# Mutating a nanobody against dihydroneopterin triphosphate diphosphatase

The target is dihydroneopterin triphosphate diphosphatase from Pseudomonadota.

Target sequence: MLKRPVSVLVVIITETGDAAIMQRADDDQFWQSVTGSVESGEDIESAAIRELAEETGLTPKMGRWINMNHSVCYTIRPQWRHRYPSGVVTNTEHWFALVLPKTVPLKLAPLEHLDYRWLTASQAQSQCSSASNAKAIQRLLDSM

Starting nanobody, numbered sequentially along the chain: EVQLVESGGGLVQAGGSLRLSCVASGITLDDYAMAWYRQPPGNERDWVATIIDDYISYADSVKGRFTVSRDNAKNTLYLQMNSLEPEDTATYYCWDILRKIWGQGTLVTVSS

Folding the sequences together gives this model.
């Protein structure tokens, strides 16, 4: 099924400043926070909570859930465009965060992600593969 | 062994109601992260509703007509379906988000 050009990003960070990023199964050089498309008829925050649980096994009550009330529009990378309807070249991404007391094991969805890392937030910013992801991490840090 | 078993499907006239159940066995659910999906004949599975802890959300097509609830003592998730329409005809599945387990499905047929 083709993706809608509306997505969510969920930054996972700890009170001590460690952030989680995950290795994509469809591009093993691409590391990212939780991300996924909003389903037809699904509100955006519901999508963020669902993707968080699906990709990591985490739920909002495990920490402090934050709607960052911010979105960005970016050009879809050429290697991903075949997953969207013809003529769609941009995606709007809405930002959320979960702040945990400490690092925890993630339960990955293996069709989506191969591995994960807990890094300092600075290292996670530098090692995640998209500019919007790095900016979302910085925006969260600035508010903490 | 963890299993999810849906029940309560059947034939109903448009405007009618049904209540679906999804019974979990082999585990005691401490955290609740479950979803309802449906698969119309000849189509892909569509998201219907999600319940994660106290957070509940619905697809626009079912808002105001469908209600998710749970009974932790019975390890059961419910989907109350009111004001059913022919386009609600589908096999309904429950999905355990944290354990990544699908149920077997229960067929709902809504006749005009």
């Amino acid at each position: 099924m083709l993706k809608r050009p509306v997505s969510v990003l969920v930054v996972i960070i700890t009170e001590t400043g460690d952030a989680a990023i995950m290795q994509r199964a469809d591009d093993d050089q691409f590391w990212q926070s939780v991300t996924g498309s909003v389903e037809s008829g699904e509100d955006i925050e519901s999508a963020a909570i669902r993707e968080l649980a699906e990709e990591t096994g985490l739920t909002p009550k495990m920490g402090r859930w934050i709607n960052m009330n911010h979105s960005v529009c970016y050009t879809i990378r050429p290697q991903w465009r075949h997953r969207y309807p013809s003529g769609v070249v941009t995606n709007t991404e809405h930002w959320f965060a979960l702040v945990l007391p400490k690092t925890v094991p993630l339960k990955l969805a293996p069709l989506e992600h191969l591995d994960y890392r807990w890094l300092t937030a600075s290292q996670a910013q530098s090692q995640c593969s998209s500019a919007s992801n790095a900016k979302a991490i910085q925006r969260l840090l600035d508010s903490m | 062994e963890v299993q999810l078993v849906e029940s309560g499907g059947g034939l109903v006239q448009a405007g009618g109601s049904l209540r679906l159940s999804c019974v979990a066995s082999g585990i005691t659910l401490d955290d609740y992260a479950m979803a309802w999906y449906r698969q119309p004949p000849g189509n892909e599975r569509d998201w219907v509703a999600t319940i994660i802890d106290d957070y509940i959300s619905y697809a626009d097509s079912v808002k105001g007509r469908f209600t998710v609830s749970r009974d932790n003592a019975k390890n059961t998730l419910y989907l109350q379906m009111n004001s059913l329409e022919p386009e609600d005809t589908a096999t309904y599945y429950c999905w355990d988000i944290l354990r990544k387990i699908w149920g077997q499905g229960t067929l709902v047929t809504v006749s005009s």

All structures and binding effects here are model predictions, so experiments could show something different.

## 1. K to N at position 100

Q: The binder's K100, in the CDR3 loop, rests against target A109. Would you rate a mutation to N as positive, negative or null for affinity?

A: Positive, by prediction, so this mutant becomes the parent, the design that further mutations build on. N100 has no lasting target contact. Elsewhere, binder W47 and W95 pick up target G41 and E54, while binder D53 trades its salt bridge with target K61 for a hydrogen bond to that residue's backbone. Removing the long lysine may let the interface settle differently.

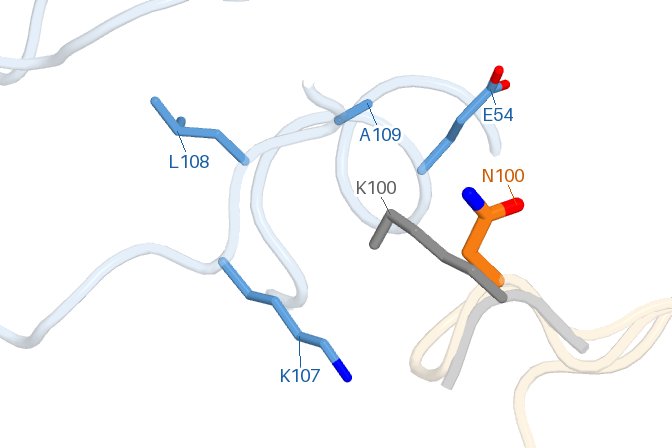
K to N at position 100, with the old side chain gray, the new one orange and target E54, K107, L108 and A109 blue. The close-ups each come from a single predicted structure, whose polar contacts are dashed; the text goes by what most predictions agree on, which may be fewer bonds.

## 2. L to I at position 98

Q: L98, in CDR3, lies against target A53, G57 and T59, and its backbone hydrogen-bonds to target K107. Could you please tell me whether a mutation to I loses or gains affinity?

A: It gains predicted affinity and becomes the parent. I98 sits against target A53, G57 and K107, without the hydrogen bond. Isoleucine branches closer to the backbone, which may fit this patch better.

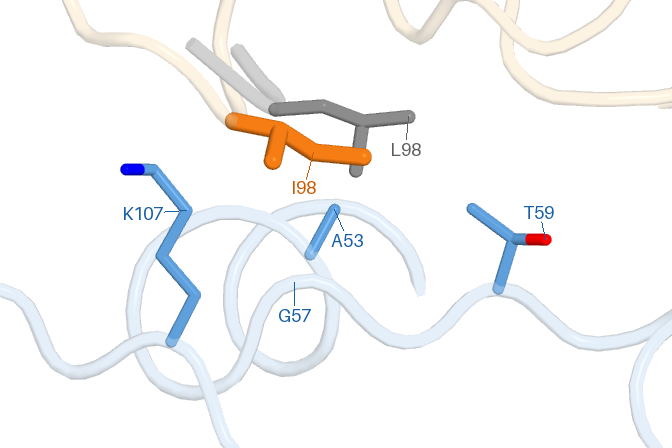
L to I at position 98, beside target A53, G57, T59 and K107.

## 3. D to W at position 53

Q: D53, in CDR2, touches target T59 and K61, hydrogen-bonding to T59 and to the K61 backbone. Is binding gained or reduced with W here?

A: Greatly reduced in the model, so the parent stays. W53 still touches K61 but makes neither hydrogen bond, and binder Y55 loses target P60. A bulky ring probably cannot replace a small polar anchor, even with new contacts forming at target M1 and E39.

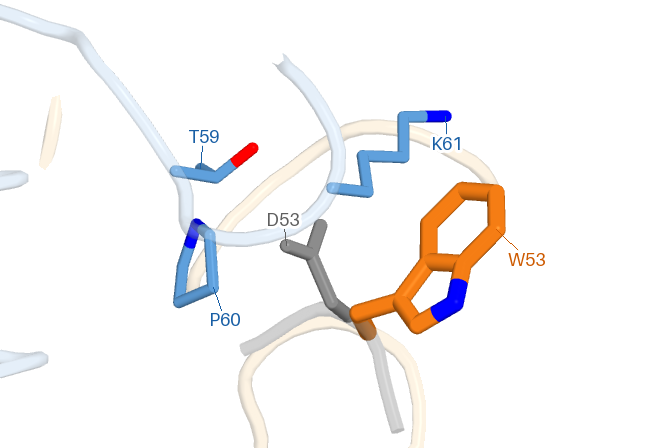
D to W at position 53, beside target T59, P60 and K61.

## 4. D to E at position 53, S to T at position 57

Q: In CDR2, D53 hydrogen-bonds to target T59 and K61, and S57 to target S46. If E53 and T57 were the only differences from the parent, would binding remain the same?

A: No, it is predicted to decrease, and neither is kept. E53 preserves the aspartate's contacts, and binder D54 gains a salt bridge to K61, but T57 only grazes S46. The extra bulk at either position could be responsible.

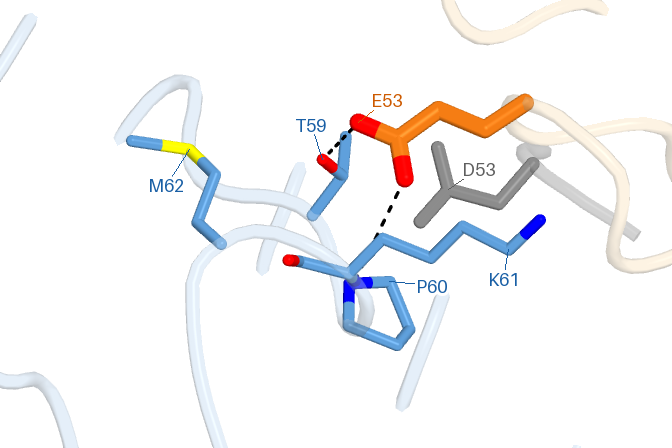
D to E at position 53, beside target T59, P60, K61 and M62.

## 5. I to D at position 52, D to N at position 53

Q: I52, in CDR2, nestles against target I49, R50 and T59, while binder D53 holds T59 and K61. Can mutating them to D and N, respectively, be regarded as beneficial for engaging the target?

A: No, the pair is predicted to be highly detrimental and is dropped. The mutant has no reliable placement on the target, so its contacts are unknown. Putting a charge where isoleucine covered a largely nonpolar patch is a plausible cause, though N53 may contribute.

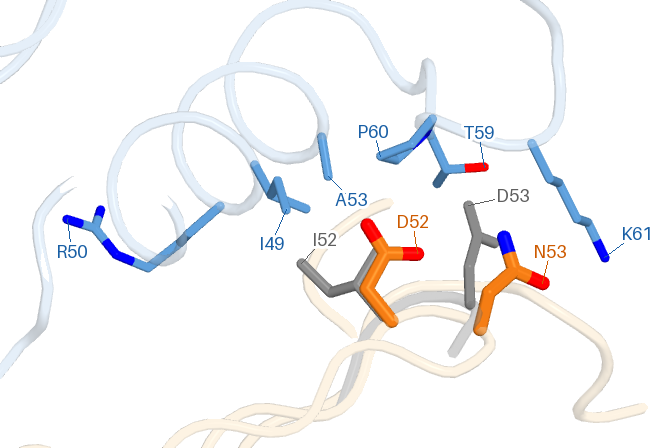
I to D at position 52 and D to N at position 53, overlaid on the parent's pose near target I49, R50, T59 and K61.

## 6. D to W at position 53, I to E at position 98

Q: Binder D53 hydrogen-bonds to target T59 and K61, and binder I98 covers target A53, G57 and K107. Tell me what W53 and E98 together do to affinity.

A: They lower predicted affinity sharply, and the parent stands. The model finds no convincing bound arrangement. W53 is already damaging alone, so the cost of a charge at position 98 cannot be separated out.

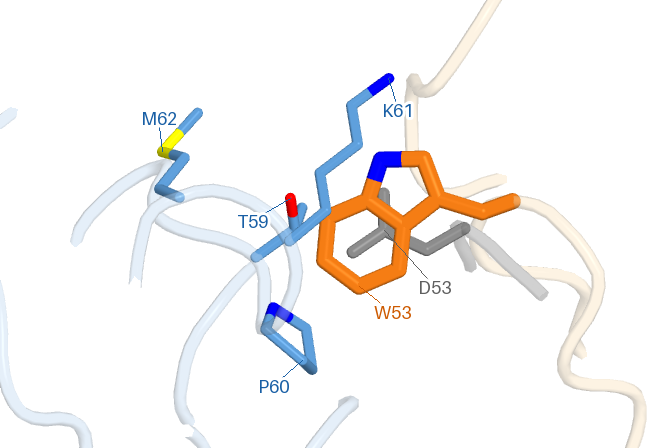
D to W at position 53, overlaid on the parent's pose near target T59, P60, K61 and M62.

## 7. A to V at position 33

Q: A33, in CDR1, just brushes target A53. Does a mutation to V rate as positive, negative or null for affinity?

A: Negative, the model suggests, so alanine stays. V33 makes only glancing contact with target A53 and T59, while binder I98 loses its hold on A53. The larger side chain may disturb nearby packing while adding little of its own.

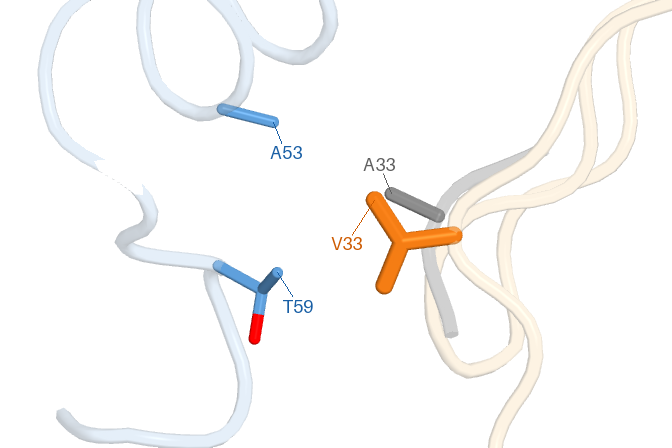
A to V at position 33, beside target A53 and T59.

## 8. I to P at position 98, R to Y at position 99

Q: In CDR3, I98 contacts target A53, G57 and K107, and R99 skims K107. I'd be grateful to know: does the mutant with P98 and Y99 lose or gain affinity?

A: It loses a great deal of predicted affinity and is discarded. Y99 hydrogen-bonds to K107, but P98 retains only G57. Proline may both reduce packing and constrain the loop, although the tyrosine could share the blame.

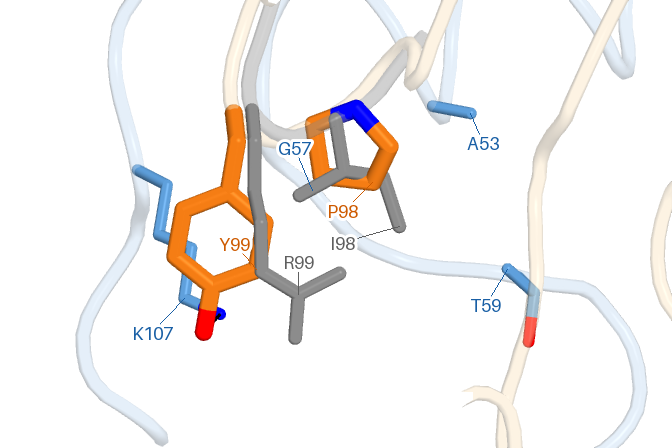
I to P at position 98 and R to Y at position 99, beside target A53, G57, T59 and K107.

## 9. Y to H at position 55, N to H at position 100

Q: Y55, in CDR2, leans on target I49 and P60, while N100, in CDR3, has no regular partner. Is binding gained or reduced with H at both?

A: Gained, by prediction, and this is the new parent. H55 keeps I49 and hydrogen-bonds to target S46. H100 hydrogen-bonds to the backbone of target E54 and lies against E54, A109 and P110. The framework adds contacts with target M1 and E39, and binder D53 swaps its bond to the K61 backbone for a salt bridge. Histidine's compact polar ring plausibly suits both sites, but neither mutation can be credited alone.

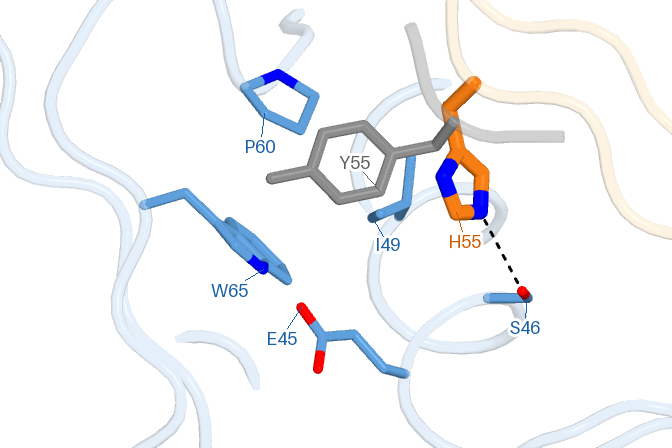
Y to H at position 55, beside target S46, I49 and P60.

## 10. A to L at position 59, I to Y at position 97

Q: A59, in CDR2, lightly touches target G41, and I97, in CDR3, presses on the target helix at A53 and E54. With L59 and Y97 as the only changes, would binding stay the same?

A: No, it is expected to decrease, so both are dropped. L59 merely brushes target S40, and Y97 exchanges target A53 for R50. Binder Y37 and W47 lose target E39, and binder D53 reverts from salt bridge to backbone bond at K61. Either larger residue may nudge the framework out of place.

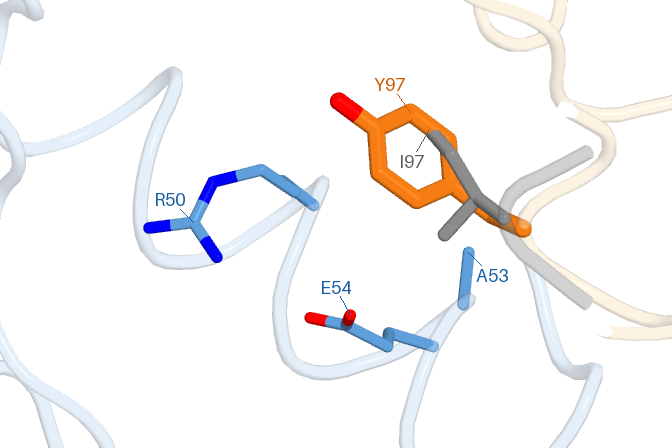
I to Y at position 97, beside target R50, A53 and E54.

## 11. H to F at position 55, H to K at position 100

Q: Binder H55 engages target S46 and I49, and binder H100 engages target E54, A109 and P110. Can F55 with K100 be considered beneficial?

A: No, the pair is strongly detrimental to modelled binding, and the histidines stay. F55 touches target I49 and P60, but its ring cannot hydrogen-bond to S46. K100 keeps the bond to the E54 backbone without the packing. Contacts from binder Y37 to target E39 and binder E44 to target M1 also vanish. Each replacement seems to do only part of histidine's job.

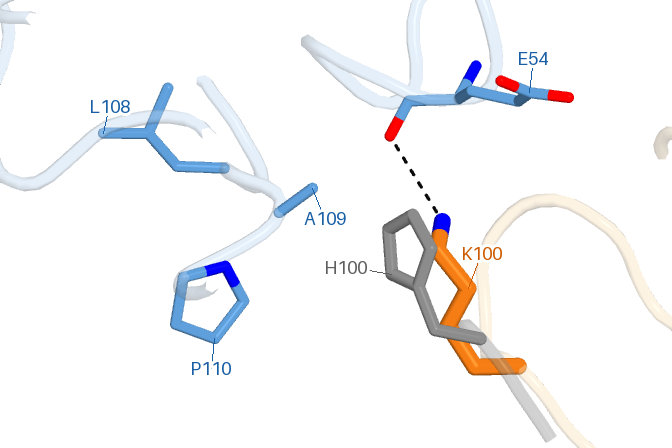
H to K at position 100, beside target E54, L108, A109 and P110.

## 12. T to R at position 50, S to W at position 57

Q: In CDR2, T50 hardly reaches target R50, and S57 grazes target D43 and S46. What do R at position 50 and W at position 57 do to affinity?

A: They lower it steeply in the prediction, and neither is kept. The new arginine forms salt bridges with target E39 and E42 but lies against the target's own R50. W57 covers target S46 and I49. Binder Y37 and W47 lose E39, and binder D31 loses its salt bridge to target K61. Charge repulsion, crowding or both probably outweigh the added contacts.

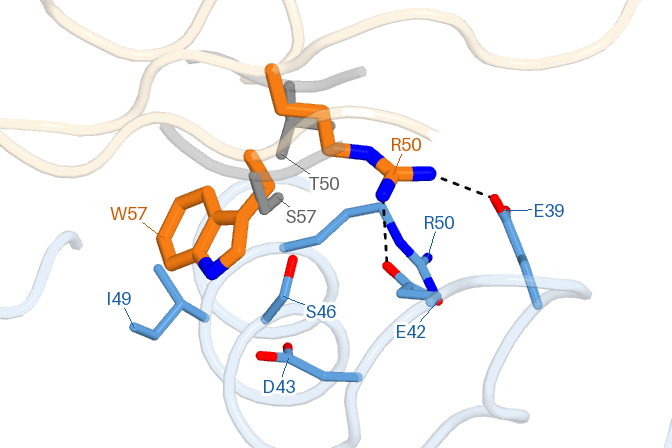
T to R at position 50 and S to W at position 57, beside target E39, E42, S46, I49 and R50.

## 13. A to I at position 59

Q: Binder A59 makes faint contact with target G41. How would you rate a mutation to I: positive, negative or null?

A: Negative for predicted affinity, so the parent is unchanged. I59 only skims target S40 and G41, while binder D31, Y37 and I98 lose their links to target K61, E39 and A53, respectively. Together with mutant 10, this suggests little room beside the target loop.

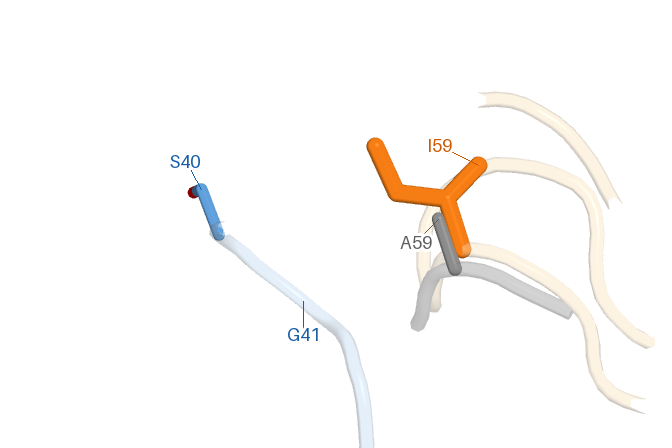
A to I at position 59, beside target S40 and G41.

## 14. I to L at position 98

Q: Binder I98 now rests on target A53 and G57. Would you kindly tell me whether returning to L loses or gains affinity?

A: It loses affinity in the model, so isoleucine stays. L98 touches the same residues, so the contacts do not explain the difference, but the preference agrees with mutant 2.

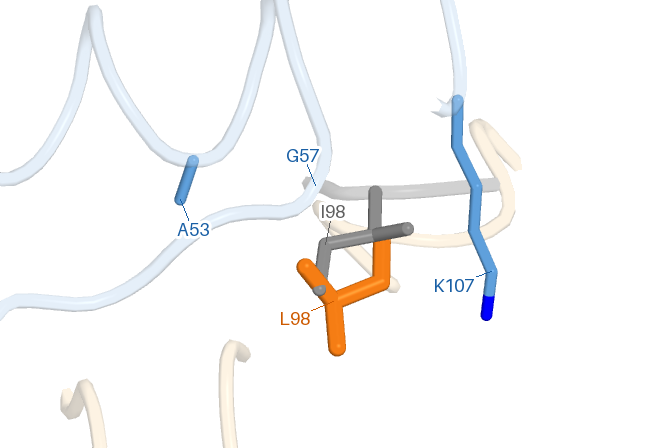
I to L at position 98, beside target A53, G57 and K107.

## 15. D to N at position 31, S to G at position 57

Q: D31, in CDR1, forms a salt bridge with target K61, and S57, in CDR2, brushes target D43 and S46. Is binding gained or reduced with N31 and G57?

A: Gained, according to the model, and both are kept. N31 has no stable target contact and binder G57 scarcely meets S46, but binder W47 now lies against S46. Removing the serine side chain may make room for it, though neither mutation is tested alone.

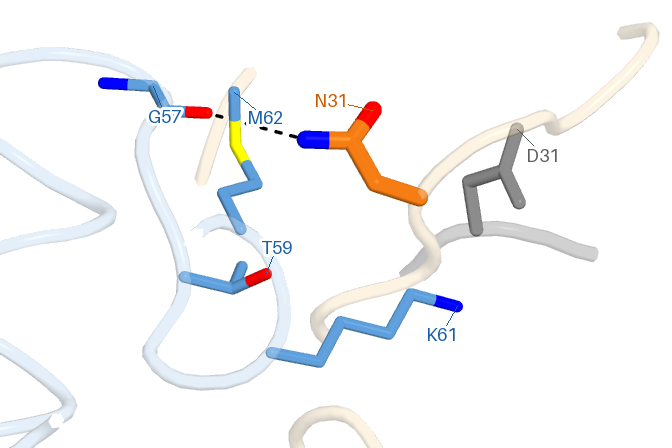
D to N at position 31, beside target G57, T59, K61 and M62.

## What this target wants

Mutant 15 is the best design overall, with predicted binding far better than the start. It carries N31, H55, G57, I98 and H100.

Final sequence: EVQLVESGGGLVQAGGSLRLSCVASGITLDNYAMAWYRQPPGNERDWVATIIDDHIGYADSVKGRFTVSRDNAKNTLYLQMNSLEPEDTATYYCWDIIRHIWGQGTLVTVSS

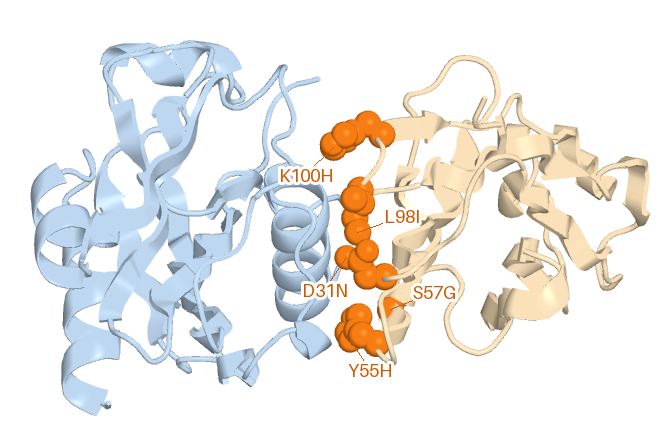
The final complex, with the target pale blue, the binder pale orange and side chains that differ from the start as orange spheres.

The predictions favor hydrophobic side chains along the target's I49 to E54 helical stretch and the following loop, supplied by binder I52, W95, I97 and I98. At position 98, isoleucine is preferred to leucine.

Around that core, they favor compact hydrogen-bonding residues: binder D53 at target T59, H55 at target S46 and H100 at the target's E54 backbone, though the histidines are only tested together. Framework Y37, W47 and D60 hold the target's E39 to E42 loop.

Small residues are favored at binder positions 33 and 59, and probably 57. The predictions argue against tryptophan at 53 and lysine at 100. Paired mutations also cast doubt on acids at 52 or 98, proline at 98, tyrosine at 97 and an arginine facing target R50.